Binder substitutions against a gammaproteobacterial zinc-finger protein

The target is a transcription factor zinc-finger domain-containing protein from Gammaproteobacteria.

Target sequence, possibly a single domain of the protein: MKCPKCRTTDLKPTKIEDGLPVMGCPGCDGASLSLLYYRDWAERNEPVEQSDSFDADVTVENDAKTALSCPKCSKLMTKYSVSSEHKNRIDLCGFCDEAWLDGSEWTLLKSLELAHKLPKVFTDQWQRKVRDEKMESKKVDRLKRLVGESDTAKAVEIRDWLKNHDRKVAIVQFIGSE

Starting minibinder sequence: QRLPPVYRPGNEGLARRFIELFLERRGNPEYREQYEAVKDDPDLLYFFAHWLGRNAMSPEEDRELRRIVEAEARQ

All structures and effects on binding described here are computed predictions, and none has been measured.

Round 1 makes L44E and Y46W in the starting binder, which is the first template, and the pair is predicted to be unfavorable for binding. Both positions lie in the binder's third helix. In the template, L44 rests against target P13, T14 and P21, while Y46 meets target Y37 through packing and a backbone hydrogen bond. The variant cannot be placed reliably on the target, so its contacts are unknown. A charge on a largely nonpolar patch is a plausible cost, but the larger ring at 46 could also contribute. The template stays.

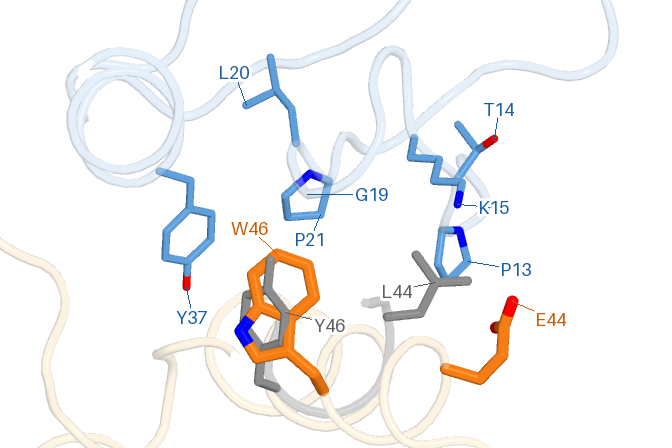
Y46W and L44E beside target P13, T14, K15, P21 and Y37, with old side chains in gray, new ones in orange and target residues in blue. The close-ups each come from a single predicted structure, whose polar contacts are dashed; only those that persist from model to model count as bonds in the text.

After L3V and F47W in round 2, the binder is expected to lose affinity relative to the template. L3, in the binder's opening loop, lies against target L36 and Y37. F47, in the third helix, covers target P13, P21, V22, M23 and Y37. No dependable bound arrangement emerges for the variant. Valine may fall short of the leucine's partners, and tryptophan may be too large for the phenylalanine's site, but the two effects cannot be separated. Neither is kept.

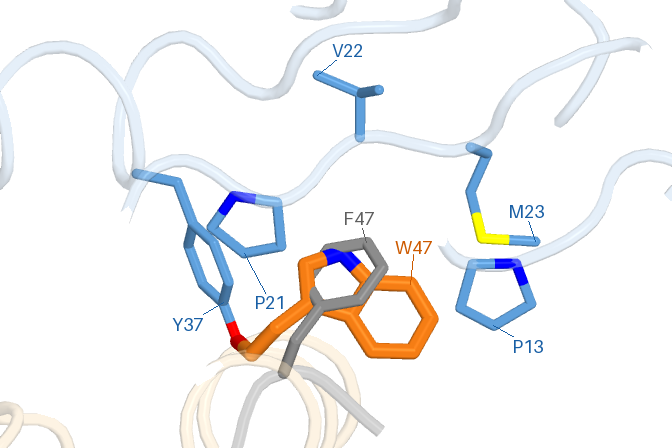
F47W with target P13, P21, V22, M23 and Y37.

In round 3, L44R alone is predicted to leave the binder less able to bind the target. Leucine's packing on target P13, T14 and P21 again gives way to an uncertain placement. Designs with either charge at 44 have now fared worse, which suggests that this surface prefers a nonpolar side chain, although only arginine is tested in isolation. L44 remains.

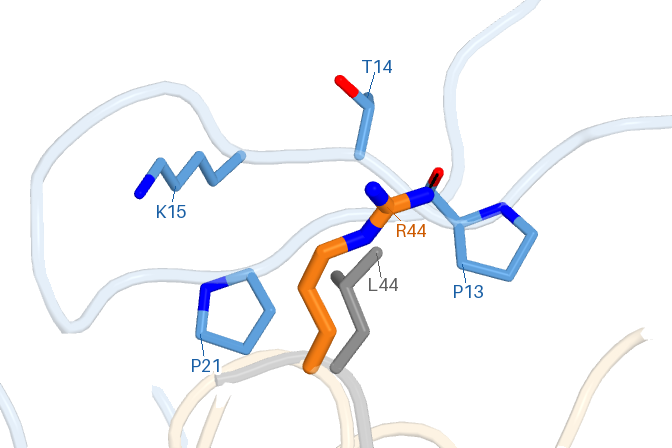
L44R with target P13, T14, K15 and P21.

Round 4 introduces P9R and H50Y, and modelled binding improves greatly. In the third helix, H50 packs and hydrogen bonds with target Y37. Tyrosine keeps that packing and reaches target S34, which it both touches and hydrogen bonds to. In the opening loop, P9 only grazes target D40 and R44, and arginine brings a like charge near that same R44. Elsewhere, binder N55 gains contact with target K72, and binder Y46 loses its packing on target Y37. The larger ring at 50 seems the likelier source of the gain, but this round does not isolate it. Both substitutions enter the template.

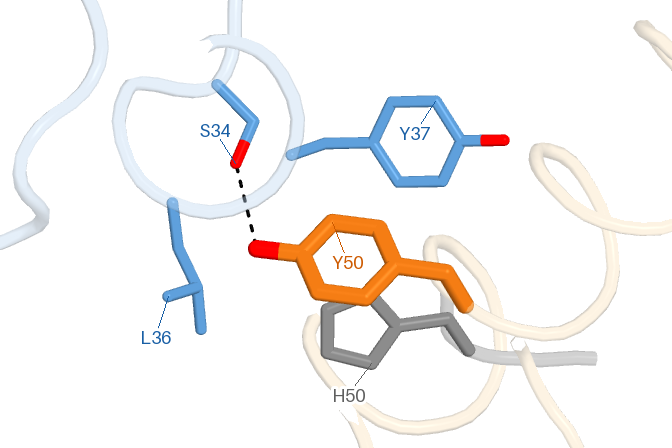
H50Y with target S34, L36 and Y37.

Round 5 pairs L3Y with Y50E, a combination computed to be strongly unfavorable. Tyrosine at 3 keeps the leucine's contacts with target L36 and Y37, gives up target D40 and hydrogen bonds to target S34. Glutamate at 50 only brushes target Y37 and K72, so the ring's packing and hydrogen bond are gone. Binder Y7 and Y46 pick up contacts with target Y37, and binder R54 with target K72, without rescuing the design. Losing the aromatic cover at 50 is a reasonable explanation, though L3Y may share the blame. The template is unchanged.

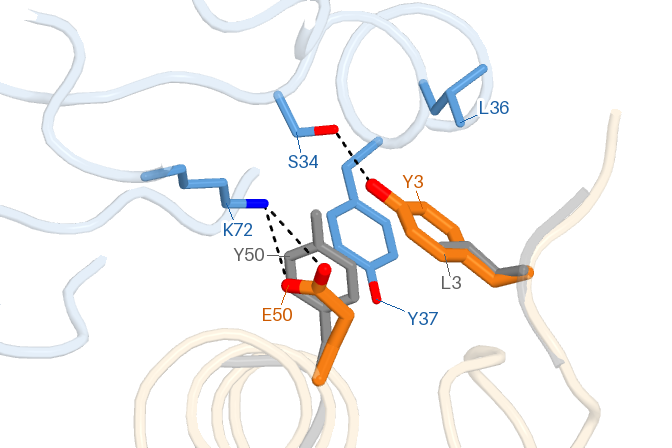
L3Y and Y50E with target S34, L36, Y37 and K72, the old binder laid onto the new pose.

After L44W and A49L in round 6, the binder shows a large predicted loss in affinity. In the current template, L44 sits on target T14, K15 and P21, whereas tryptophan finds no lasting contact. Position 49, also in the third helix, has no consistent target partner as either alanine or leucine. Binder V38 also loses target P13, and binder D43 loses its packing and salt bridge with target K15. The added bulk at one or both positions probably displaces this side of the interface, and both substitutions are dropped.

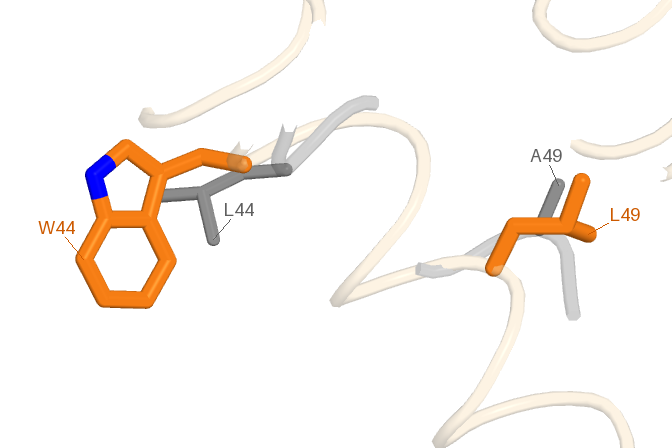
L44W and A49L, with the old binder laid onto the new pose and no target residue near enough to draw.

The round 7 variant, Q34E with N55Q, is expected to be far less able to bind. In the second helix, glutamate at 34 keeps the contact with target P13 and adds a salt bridge to target K12. In the third, glutamine at 55 touches target M1 and K72 just as asparagine does. Binder L44 even gains contact with target P13. These contacts do not explain the loss, and they show that an extra salt bridge is no guarantee of a better design. The template stands.

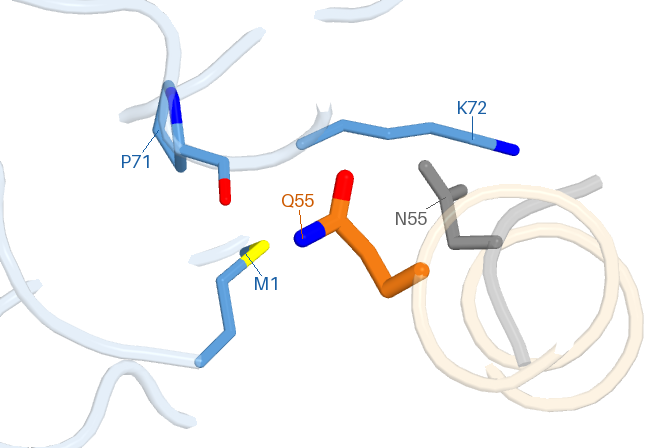
N55Q with target M1, P71 and K72.

With Y50F in round 8, predicted binding improves. Removing the hydroxyl ends the hydrogen bond to target S34, but the ring still lies against target S34 and Y37 and now meets target L36 too. Because this substitution comes alone, it shows that the hydrogen bond is dispensable in the model. A partly buried hydroxyl must repay the cost of leaving water, and a plain nonpolar ring may simply suit this surface better. F50 is carried forward.

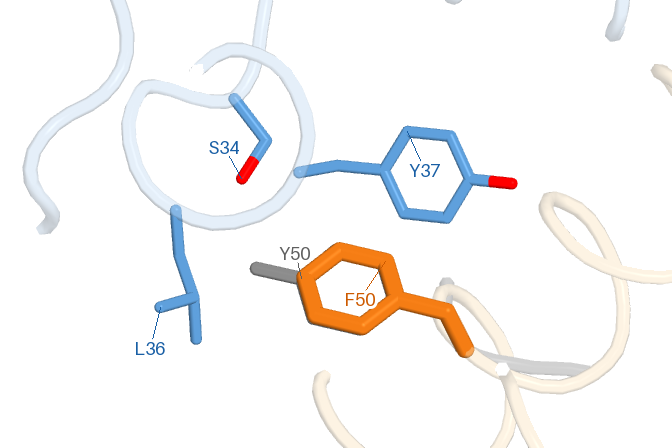
Y50F with target S34, L36 and Y37.

Round 9 combines V38W and D41E, and the prediction is strongly unfavorable. Tryptophan at 38, in the second helix, touches target P13 as valine does, so its size brings no new partner. D41, in the following loop, forms a salt bridge with target K15, which the longer glutamate scarcely contacts. Binder L44 loses target T14 and K15, and binder D43 comes near the like charge of target D18. New backbone hydrogen bonds, from binder R9 to target R44 and binder D43 to target G19, do not compensate. The fit around target K15 appears sensitive to side-chain size, though either substitution could be responsible. Neither is retained.

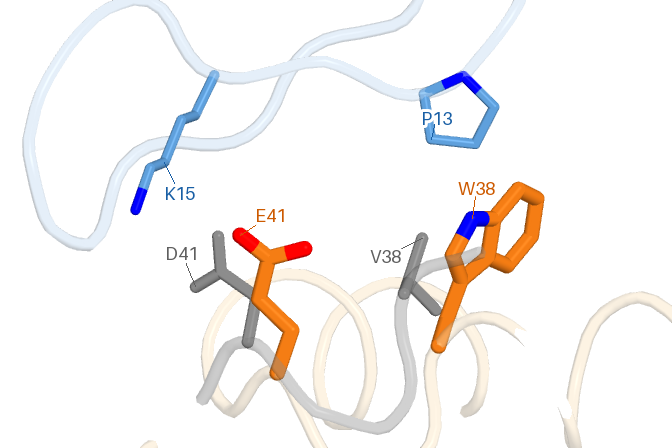
V38W and D41E with target P13 and K15.

After R9P and F48Y in round 10, the binder shows a computed gain in affinity over the template. The restored proline at 9 rests against target R44, which arginine only skims. At 48, in the third helix, tyrosine keeps the phenylalanine's contact with target P13, while binder D43 loses its packing on target K15. Proline may help by stiffening the loop and removing a positive charge near target R44, and tyrosine may offer a more polar edge to solvent. Their shares are unresolved, and both join the template.

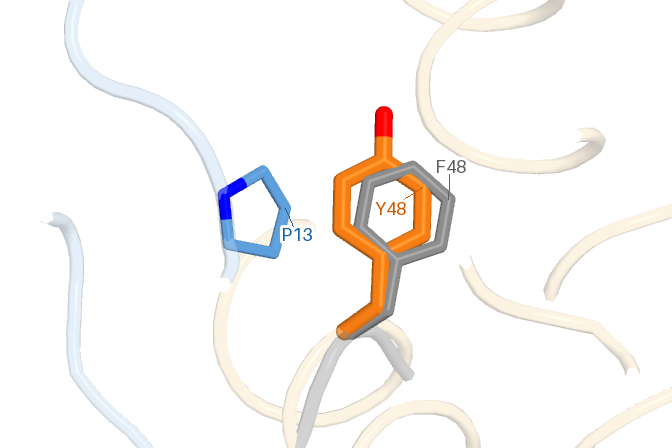
F48Y with target P13.

In round 11, Q34N is predicted to leave the binder about as able to bind as before. The shorter amide still reaches target P13. Binder E33 gains a salt bridge with target K12, and binder L44 gains contact with target P21, with no clear net benefit. Position 34 seems to accept either neutral amide, and the template keeps Q34.

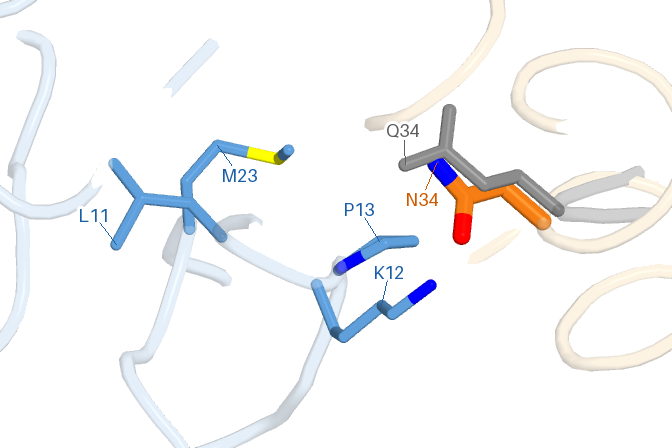
Q34N with target L11, K12, P13 and M23.

With R54E in round 12, modelled binding holds. R54, in the third helix, lies against target L36 and makes a backbone hydrogen bond with target K72, despite their like charges. Glutamate keeps the hydrogen bond and turns the repulsion into a salt bridge, but loses target L36. Better charge pairing may be offset by poorer packing. R54 stays.

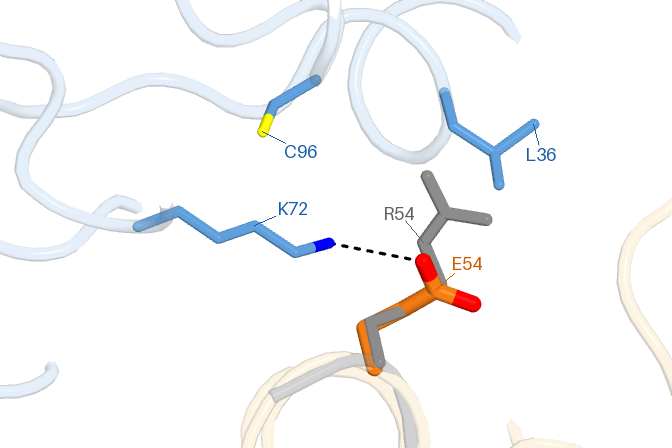
R54E with target L36, K72 and C96.

Round 13 tests F47S, which is predicted to be strongly unfavorable. The phenylalanine spans target P13, P21, V22, M23 and Y37, and with serine the binder has no reliable placement. A small polar side chain presumably cannot fill this hydrophobic site, which points to F47 as an anchor of the interface. The template retains it.

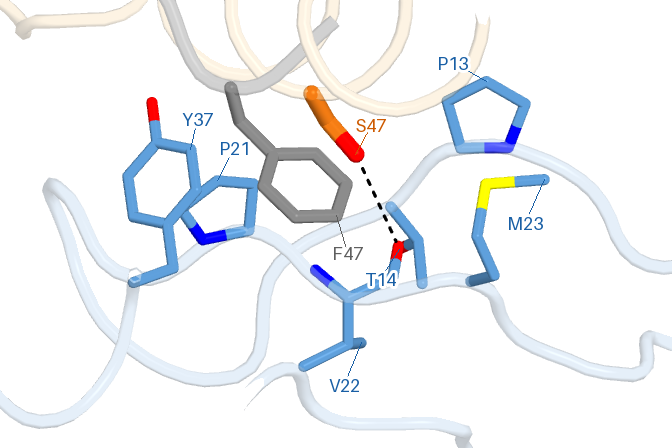
F47S with target P13, T14, P21, V22, M23 and Y37.

After F47V in round 14, the expected affinity falls far below the template's. Valine still touches target P13, P21 and Y37, but no longer reaches target V22 and M23. Binder Q34 loses target P13, and binder R8 loses both its salt bridge with target D40 and its proximity to target R44. Binder R54 gains a hydrogen bond to the backbone of target C96. Nonpolar character alone appears insufficient at 47, where the reach and shape of the phenyl ring probably matter too. F47 is kept.

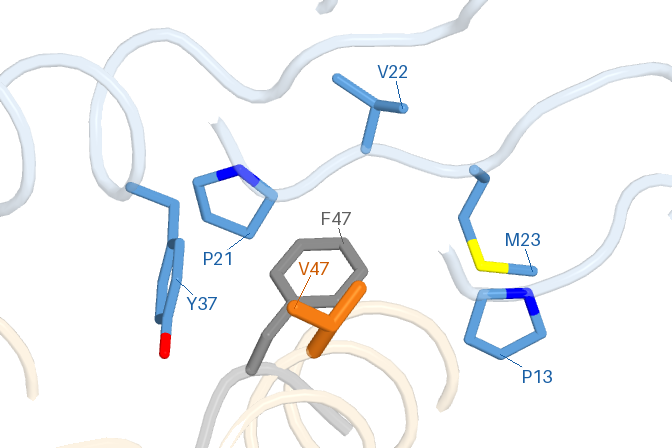
F47V with target P13, P21, V22, M23 and Y37.

The Y46I variant of round 15 is computed to bind about as well as the template. In this background, tyrosine at 46 makes only glancing contact with target Y37, and isoleucine does the same. Binder R8 loses its salt bridge with target D40 but also moves clear of the like charge on target R44, changes that may cancel. Position 46 looks peripheral, and Y46 remains.

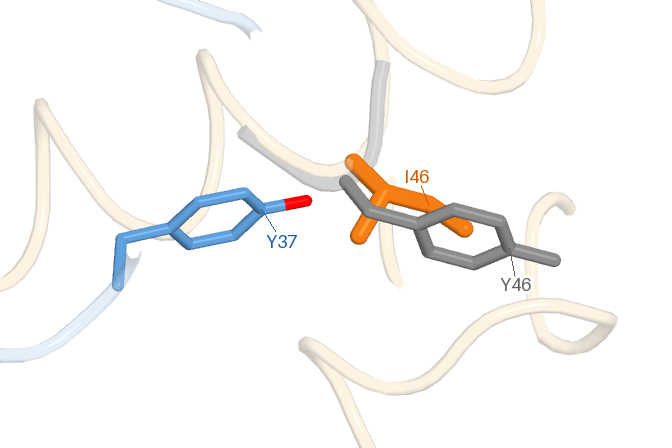
Y46I with target Y37.

The best design overall is the template from round 10. It differs from the start by F48Y and H50F, since position 9 has returned to proline. Its predicted binding is far better than the start's, and its interface is modelled with confidence.

Final binder sequence: QRLPPVYRPGNEGLARRFIELFLERRGNPEYREQYEAVKDDPDLLYFYAFWLGRNAMSPEEDRELRRIVEAEARQ

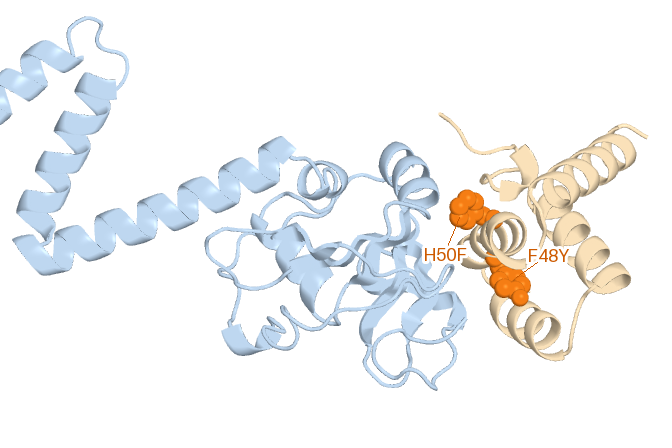
The whole final complex, with the target in pale blue, the binder in pale orange and the side chains that differ from the start as orange spheres.

The predictions favor a binder whose third helix presents well-fitted nonpolar side chains. Position 47 does best as phenylalanine, covering target P13, P21, V22, M23 and Y37. Position 50 also does best as phenylalanine, against target S34, L36 and Y37, and position 44 as leucine, beside target T14 and K15. Around this core, the favored design sets Q34, V38 and Y48 on target P13, W51 on target M1 and M23, L3 on target L36, Y37 and D40, and P9 on target R44. The short acidic side chains of binder D41 and D43 pair with target K15. Most of these surrounding residues are not tested singly, so their individual value is less certain.

The predictions tolerate asparagine at 34, isoleucine at 46 and glutamate at 54. They argue against shrinking F47 or placing arginine at 44. On the weaker evidence of paired substitutions, they also discourage tryptophan at 38, 44 or 47 and glutamate at 34, 41, 44 or 50. Against this target, they favor preserving close nonpolar packing over adding hydrogen bonds or salt bridges.